An arginine near the end of a helix, lying beside a glycine-containing loop, marked the binding site on this target, a DUF1878 family protein from Bacillota. The binder was an antibody Fv, with its heavy chain (HC) and light chain (LC) each numbered sequentially. All structures and binding effects described here were computed, and only experiments could confirm them.

Target sequence: MMFKQDYIIRQIESLSSLLAKLLFNKDSTTYDLPSQEAYGQSDLLYKQLEALLAEGKINEAEDTLFKELDGGNLRYFELALDFYGKLNGFDDQYLAAHNYSREEIEEGLKAIAERFGLPL

Starting design: VH: QVQLVQSGAEVKKPGASVKVSCKASGYTFTYYYMHWVRQAPGQGLEWIGYILPKIGYTYYNQKFKNRVTMTRDTSTSTAYMELSRLRSEDTAVYYCARFVYTTKPGDESRDIWGQGTTLTVSS VL: DIQMTQSPSSLSASVGDRVTITCKASQSIDSRGNSFLNWYQQKPGKAPKLLIYAASNLHSGVPSRFSGSGSGTDFTLTISPVQAEDFATYYCQQNVQRSITFGAGTKLELK

Backbone model:
Amino acid sequence: MMFKQDYIIRQIESLSSLLAKLLFNKDSTTYDLPSQEAYGQSDLLYKQLEALLAEGKINEAEDTLFKELDGGNLRYFELALDFYGKLNGFDDQYLAAHNYSREEIEEGLKAIAERFGLPL
Amino acid sequence: QVQLVQSGAEVKKPGASVKVSCKASGYTFTYYYMHWVRQAPGQGLEWIGYILPKIGYTYYNQKFKNRVTMTRDTSTSTAYMELSRLRSEDTAVYYCARFVYTTKPGDESRDIWGQGTTLTVSS
Amino acid sequence: DIQMTQSPSSLSASVGDRVTITCKASQSIDSRGNSFLNWYQQKPGKAPKLLIYAASNLHSGVPSRFSGSGSGTDFTLTISPVQAEDFATYYCQQNVQRSITFGAGTKLELK
């Protein structure tokens, strides 16, 4: 049985999947790490965000993403899609418990698109 | 090394068109926005627009929207800016550039400018 | 578009002086606690060269006598002490929006 929040979850998924397909020719929003010896700065940021999310520090992770993303480099757009895809996988109770919300995921995706100069 | 190398100087008459090239090397051309900026003699910097080479998406300063076309060739890592219906006030140095958009850049996020292409428009 | 107003348009200084250049945006250029304001130096016949990014961060290879400060709409570039090689024109630039805008420039001249 689907709740009202499932509609918002699907809306976020559809937007993210469309962007992933359009820009990266991918069916999903995953960020693929190269081998560790080939890490660039975006790969290091991915690992940092992964660690922050594992600690439940959603707002700190989002702030770090916006602080360190390079709005002129699509690798970071790919990273942001993965990040918000992961956030969208949390239920509303978990998000609320970490001082975050489903609406902030959609707002974050829009902010990323605007930062990269891509209209939504 | 990372660099942007532009085509040589142009002399044109009013009403003509010019196409300036900018060849990128040393980085993944398709992943970075390419901007074009011009500077008339004794004047400041004026942003013209950008292209996203991966998909060819462009966005132009409204002042130039009806006269500018930006394109790219991903096989040669080259960006192009064409300006049509030239006037004397289009006399300027034209730059291609890659800007810094992060608050914590590394070597991959460095500011890069081409050497400039001088356009003279005179009768 | 966000307009960037620089002042002064020109100033004279001696080697050793402390100079300040201001840049005012017509609306806030902050996004999520970061100010998207860059400072450029340009010498005659040369392309602009990045000095400061994100309001206050020195670009690689830029001497520490350059510093940037400010947030929101009001930003300052400080050069202290001025050196002979610093006589040039300085531009601020916002890149918070798709449309990039530069200030009109400040020419720093030897007194």
């Amino acid at each position: 049985m689907m709740f009202k929040q499932d509609y918002i979850i699907r809306q976020i998924e559809s937007l993210s999947s469309l962007l992933a397909k359009l820009l990266f020719n991918k069916d999903s929003t995953t960020y693929d790490l190269p081998s560790q010896e080939a890490y660039g700065q975006s790969d290091l940021l991915y690992k940092q965000l992964e660690a922050l999310l594992a600690e439940g520090k959603i707002n700190e992770a989002e702030d770090t993403l916006f602080k360190e993303l390079d709005g002129g480099n699509l690798r970071y757009f790919e990273l942001a899609l993965d990040f918000y895809g992961k956030l969208n996988g949390f239920d509303d109770q978990y998000l609320a418990a970490h001082n975050y919300s489903r609406e902030e995921i959609e707002e974050g995706l829009k902010a990323i698109a605007e930062r990269f100069g891509l209209p939504l | 090394q990372v660099q942007l190398v532009q085509s040589g100087a142009e002399v044109k008459k009013p009403g003509a068109s010019v196409k300036v090239s900018c060849k990128a090397s040393g980085y993944t051309f398709t992943y970075y926005y390419m901007h074009w900026v011009r500077q008339a003699p004794g004047q400041g910097l004026e942003w013209i627009g950008y292209i996203l080479p991966k998909i060819g998406y462009t966005y132009y300063n409204q002042k130039f929207k009806n006269r500018v076309t930006m394109t790219r060739d991903t096989s040669t890592s080259t960006a192009y800016m064409e300006l049509s219906r030239l006037r004397s006030e289009d006399t300027a140095v034209y730059y291609c550039a890659r800007f810094v958009y992060t608050t914590k850049p590394g070597d991959e996020s460095r500011d890069i400018w081409g050497q400039g292409t001088t356009l003279t428009v005179s009768s | 578009d966000i307009q960037m107003t620089q002042s002064p348009s020109s100033l004279s200084a001696s080697v050793g002086d402390r100079v300040t250049i201001t840049c005012k945006a017509s609306q806030s250029i902050d996004s999520r606690g970061n100010s998207f304001l860059n400072w450029y130096q340009q010498k005659p016949g040369k392309a602009p060269k990045l000095l400061i990014y994100a309001a206050s961060n020195l670009h690689s290879g830029v001497p520490s006598r350059f510093s940037g400060s400010g947030s929101g709409t009001d930003f300052t570039l400080t050069i202290s002490p001025v050196q002979a090689e610093d006589f040039a024109t300085y531009y601020c630039q916002q890149n918070v929006q798709r449309s990039i805008t530069f200030g009109a420039g400040t020419k720093l001249e030897l007194k």

In the starting model, that arginine, target R115, lay against HC Y101 and LC F36. HC Y31, Y32 and Y33 hydrogen-bonded along target G72 to L74, CDR-H2 covered the hydrophobic target residues L23, F24 and L74, and CDR-H3 followed target K67 to G72. Each variant was made from, and compared with, the best design so far, called the working design.

LC N95D, in CDR-L3, was predicted to bind far worse. The asparagine had only grazed target R115, and with aspartate the antibody could not be placed reliably. An acid near an arginine can look attractive, but the cost of partly burying a charge may have outweighed any attraction. The starting design was retained.

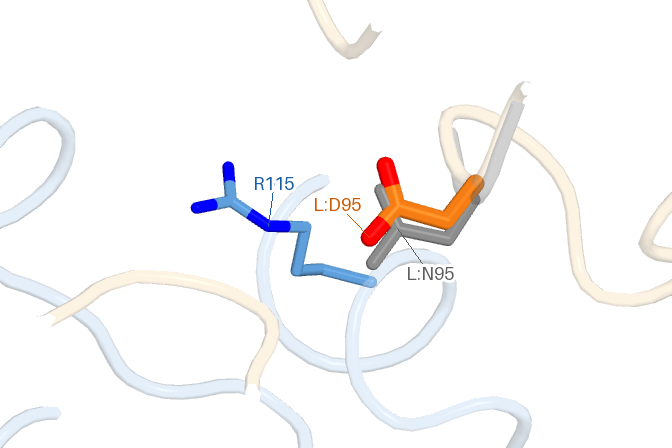
LC N95D beside target R115, with the old side chain in gray, the new one in orange and the target in blue. Each close-up shows one of several predicted models, with close polar atoms joined by dashes; a bond that most other predictions lack is treated as absent in the text.

HC K104F in CDR-H3, together with LC S31F in CDR-L1, gave a predicted gain. HC F104 gave up the lysine's salt bridge to target E68 but still rested against that residue. LC S31 had made no lasting contact, whereas the phenylalanine reached target F66, A111 and R115. A backbone hydrogen bond also formed between HC Y101 and target G71. The new LC ring plausibly helped by covering nonpolar surface, although neither substitution was tested alone. Both entered the working design.

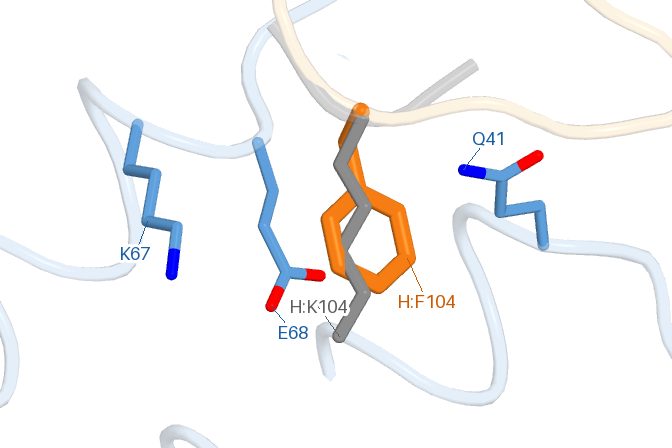
HC K104F with target Q41, K67 and E68.

Combining LC R32H in CDR-L1 with LC V96L in CDR-L3 brought a predicted loss. Histidine preserved the contact with target F66 but lacked the arginine's salt bridge to target E62, while LC position 96 only brushed target R115 with either side chain. The missing charge pair was the likelier cause, though the pairing left that unproven. Neither was kept.

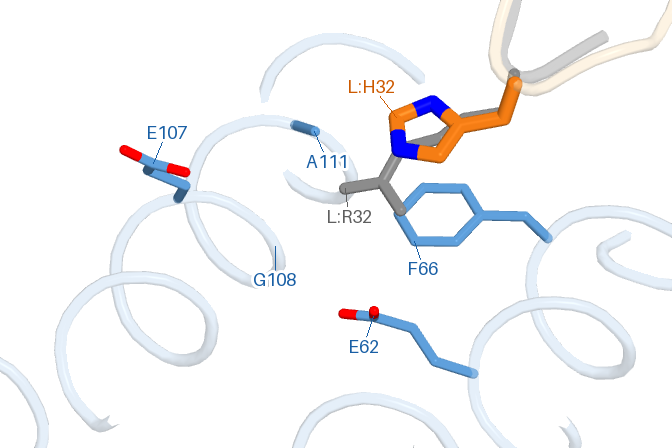
LC R32H with target E62, F66, E107, G108 and A111.

The CDR-L1 variant LC F36Y was predicted to bind worse and was dropped. Both rings lay against target R115, but the backbone bond between HC Y101 and target G71 disappeared. Making room for the added hydroxyl may have nudged the neighboring CDR-H3 loop.

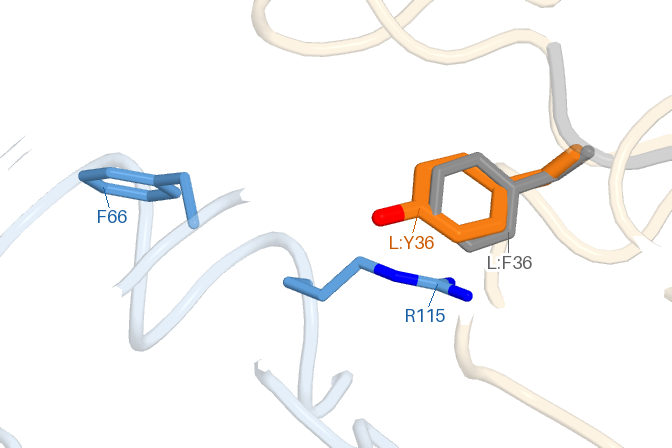
LC F36Y with target F66 and R115.

A large predicted loss followed HC T102Y in CDR-H3. Threonine had hydrogen-bonded to the backbone of target E68 and L69 while sitting against target D70; the tyrosine variant yielded no dependable binding arrangement. A short side chain can hold a hydroxyl close to a partner's backbone, where a long aromatic one probably could not fit. Threonine stayed.

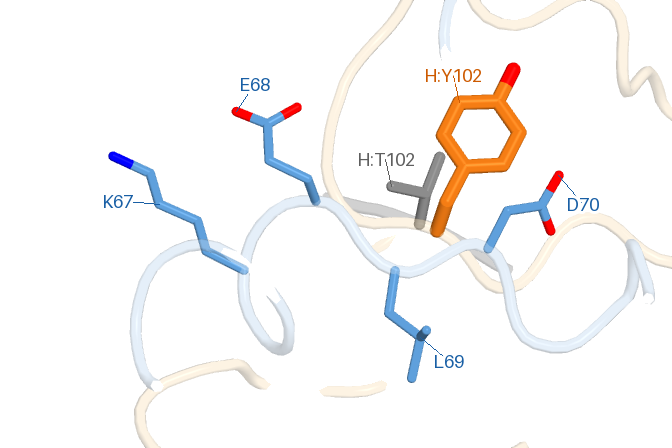
HC T102Y with target K67, E68, L69 and D70.

With HC Y33M in CDR-H1, the antibody was predicted to bind worse. Tyrosine had nestled against target G72 and F116 and hydrogen-bonded to the backbone of each, whereas methionine merely skimmed target G71 and F116. New contacts arose elsewhere, including HC Y50 with target G117, and HC L52 traded target L74 for L118, but CDR-H3 lost bonds to target G71 and E68. This suggested that the ring helped align the wider interface, and it remained in the working design.

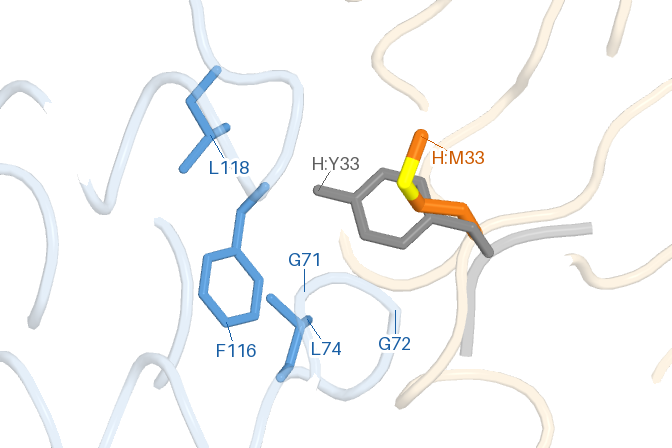
HC Y33M with target G71, G72, L74, F116 and L118.

HC F104L in CDR-H3 plus LC H59D in CDR-L2 produced a predicted loss. Leucine still met target E68, and LC position 59 had no persistent target contact before or after. HC I55 picked up target L22, but hydrogen bonds from HC T102 to target E68 and from HC S109 to target D70 were lost. The smaller side chain may have let CDR-H3 shift, or the added negative charge may have suited this acidic stretch poorly. Both substitutions were discarded.

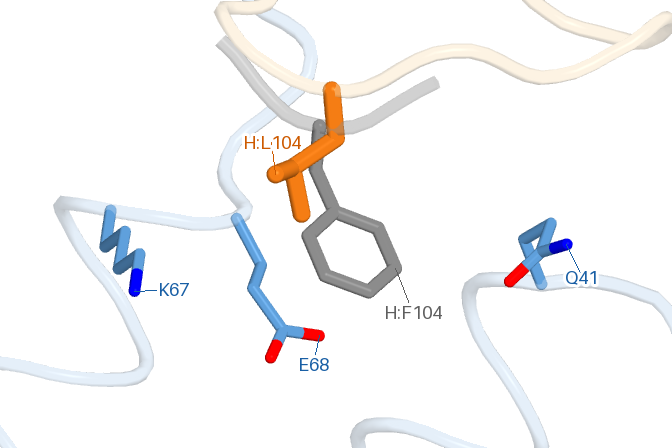
HC F104L with target Q41, K67 and E68.

HC S109Y, in CDR-H3, was predicted to bind much worse. The serine's hydrogen bond to target D70 gave way to glancing contacts with target Q41, E68, D70 and Y76. HC Y31 also lost its packing against target L74, HC E108 its packing against target G40, and HC T102 its bond to target E68. The bulky ring seemed to wedge the surfaces apart, and serine was retained.

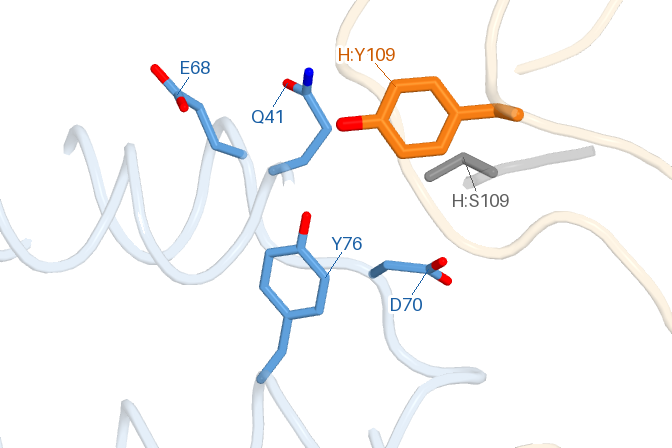
HC S109Y with target Q41, E68, D70 and Y76.

Pairing HC Y33P with LC R32Y led to a large predicted loss. No trustworthy complex emerged, so only the old contacts offered clues. Proline lacks both the ring that had met target G72 and F116 and a backbone NH, while tyrosine could not replace the LC arginine's salt bridge to target E62. Either substitution could have been responsible, and neither was carried forward.

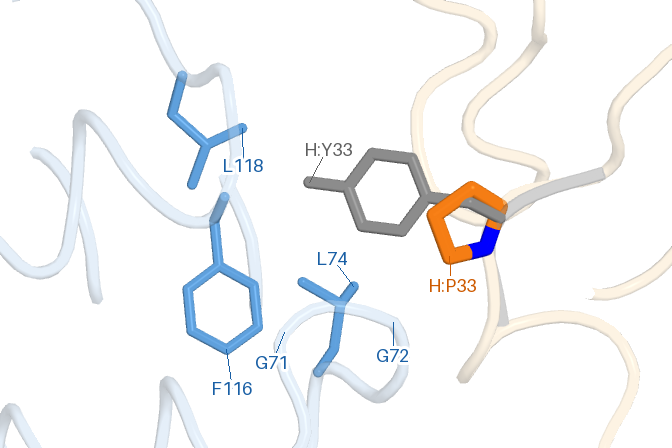
HC Y33P, laid onto the earlier design's pose, with target G71, G72, L74, F116 and L118.

HC K54M, in CDR-H2, was predicted to bind better. In the working design the lysine had contacted only target L74, whereas methionine engaged target F24 as well. A flexible, uncharged side chain of similar length probably suited this hydrophobic patch because it could settle there without pulling a charge out of water. HC M54 joined the working design.

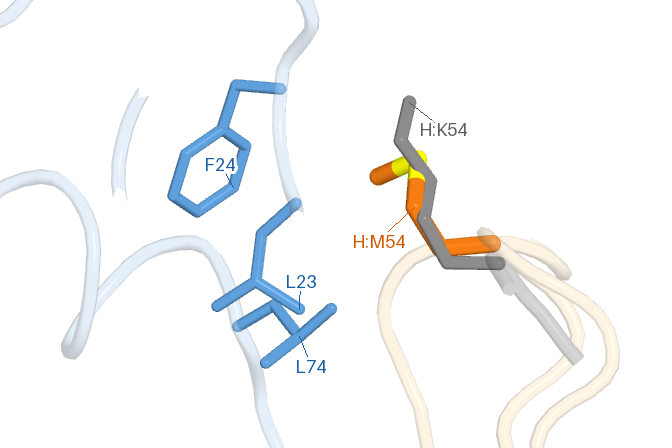
HC K54M with target L23, F24 and L74.

Predicted binding was essentially unchanged by HC F99L, at the base of CDR-H3. Neither side chain touched the target consistently, and a new contact between HC Y31 and target F24 brought no clear benefit. The working design kept phenylalanine.

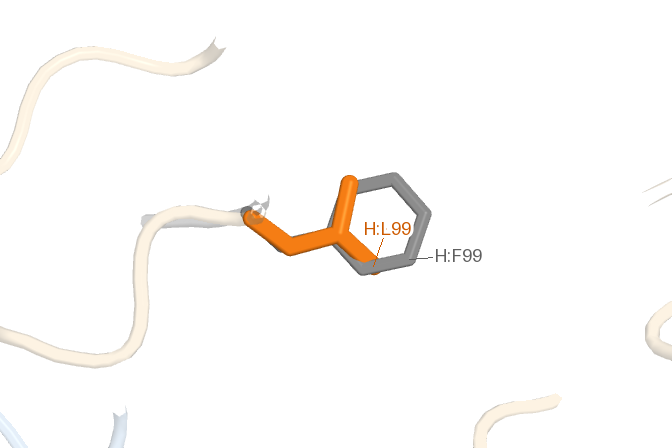
HC F99L, with no target residue close enough to be drawn.

The CDR-H3 pair HC G106S and HC E108D also came out about even in predicted binding. Serine made fuller contact with target Q41 than glycine had, and HC F104 gained packing there too. The shorter aspartate kept the hydrogen bond to the backbone of target Q41 but no longer rested against target G40 or Q41. These shifts may have cancelled out or simply mattered little, and the pair was set aside.

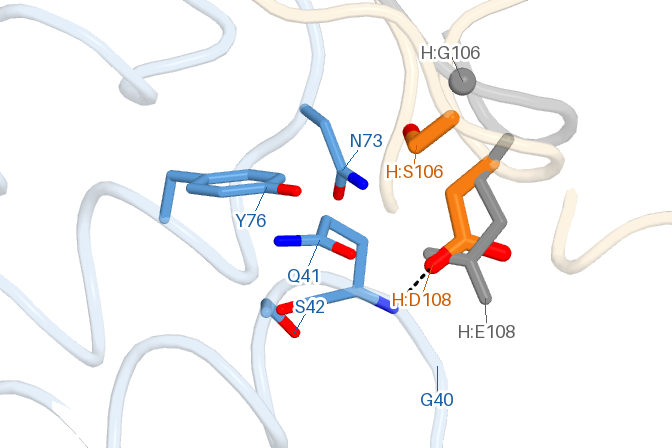
HC G106S and HC E108D with target G40, Q41, S42, N73 and Y76.

HC D107P, in the same loop, made no appreciable difference to predicted binding. Both residues lay at the fringe of target Q41, suggesting that this position needed neither its charge nor much backbone freedom. Aspartate remained.

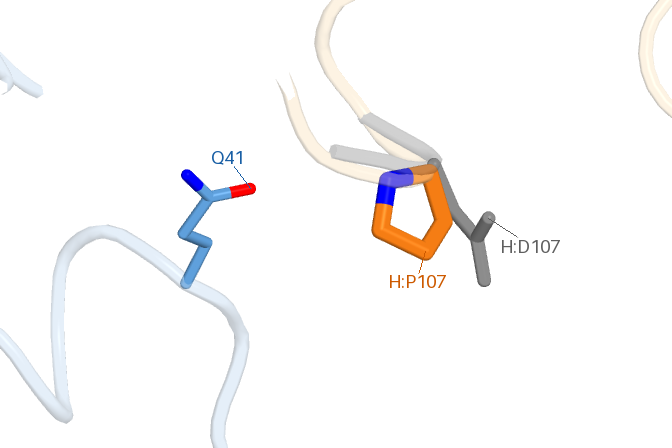
HC D107P with target Q41.

LC I29V in CDR-L1 and LC R98Q in CDR-L3 together yielded a predicted gain. LC position 29 had no regular target contact in either form. Glutamine, like the arginine before it, hydrogen-bonded to the backbone of target G71 and R115 and lay against target F116. The contacts therefore did not explain the result, though less positive charge near target R115 or a subtle resettling of CDR-L1 might have contributed. Both were adopted.

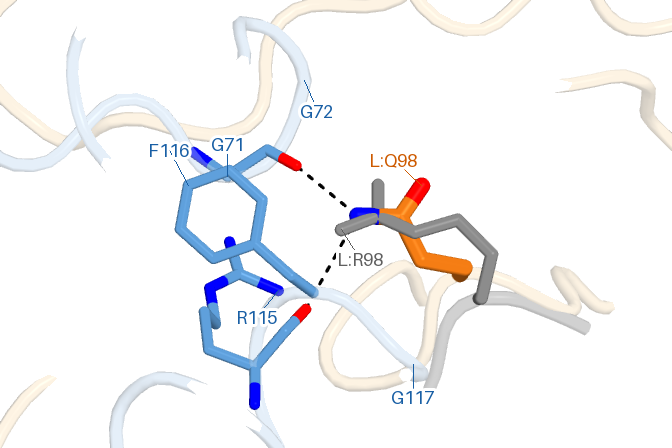
LC R98Q with target G71, G72, R115, F116 and G117.

HC Y101S, in CDR-H3, was predicted to bind about as well as the working design. Serine gave up packing against target G72 and R115, yet its backbone still hydrogen-bonded to target G71 and R115. The main chain thus appeared to matter more here than the ring. Tyrosine was left in place.

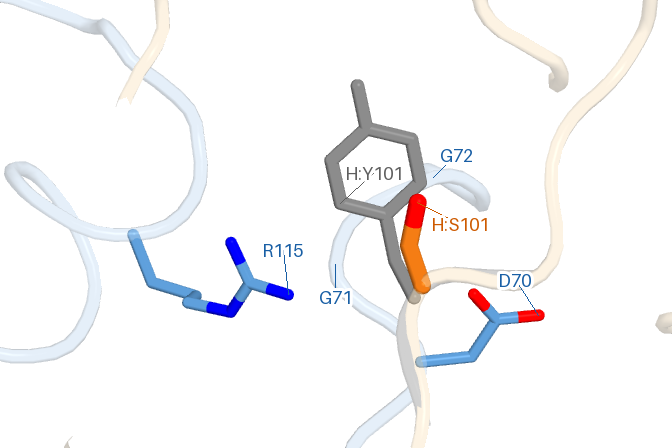
HC Y101S with target D70, G71, G72 and R115.

The best design overall carried HC K54M and K104F with LC I29V, S31F and R98Q. It was predicted to bind far better than the starting design, and its interface was modelled with confidence.

Final design: VH: QVQLVQSGAEVKKPGASVKVSCKASGYTFTYYYMHWVRQAPGQGLEWIGYILPMIGYTYYNQKFKNRVTMTRDTSTSTAYMELSRLRSEDTAVYYCARFVYTTFPGDESRDIWGQGTTLTVSS VL: DIQMTQSPSSLSASVGDRVTITCKASQSVDFRGNSFLNWYQQKPGKAPKLLIYAASNLHSGVPSRFSGSGSGTDFTLTISPVQAEDFATYYCQQNVQQSITFGAGTKLELK

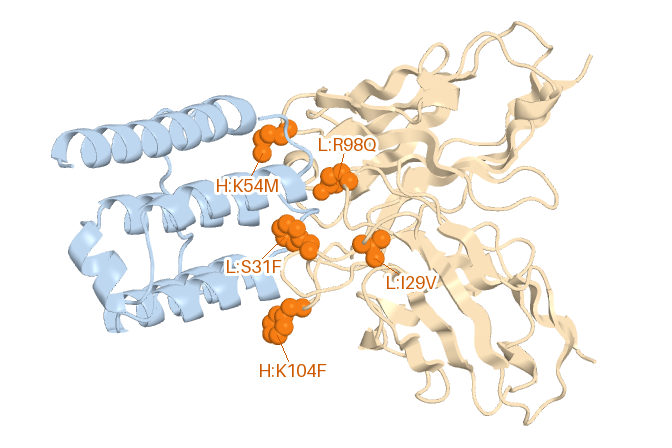
The whole final complex, with the target in pale blue, the binder in pale orange and the side chains that differ from the start as orange spheres.

Against this target, the predictions favored a binder that preserved hydrogen bonds along target K67 to L74 and added nonpolar contact on either side. At the center, that meant tyrosine at HC 33, small hydroxyl-bearing residues at HC 102 and 109, and the backbone bonds of HC 101. Methionine at HC 54 suited target F24 and L74. Evidence from paired substitutions supported phenylalanine at LC 31 and HC 104, arginine at LC 32 opposite target E62, and neutral glutamine at LC 98 together with valine at LC 29. HC 99 and 106 to 108 tolerated the changes tried without benefiting. The predictions argued against bulky rings at HC 102 or 109, removal of the ring at HC 33, and, around target R115, an acid at LC 95 or an added hydroxyl at LC 36.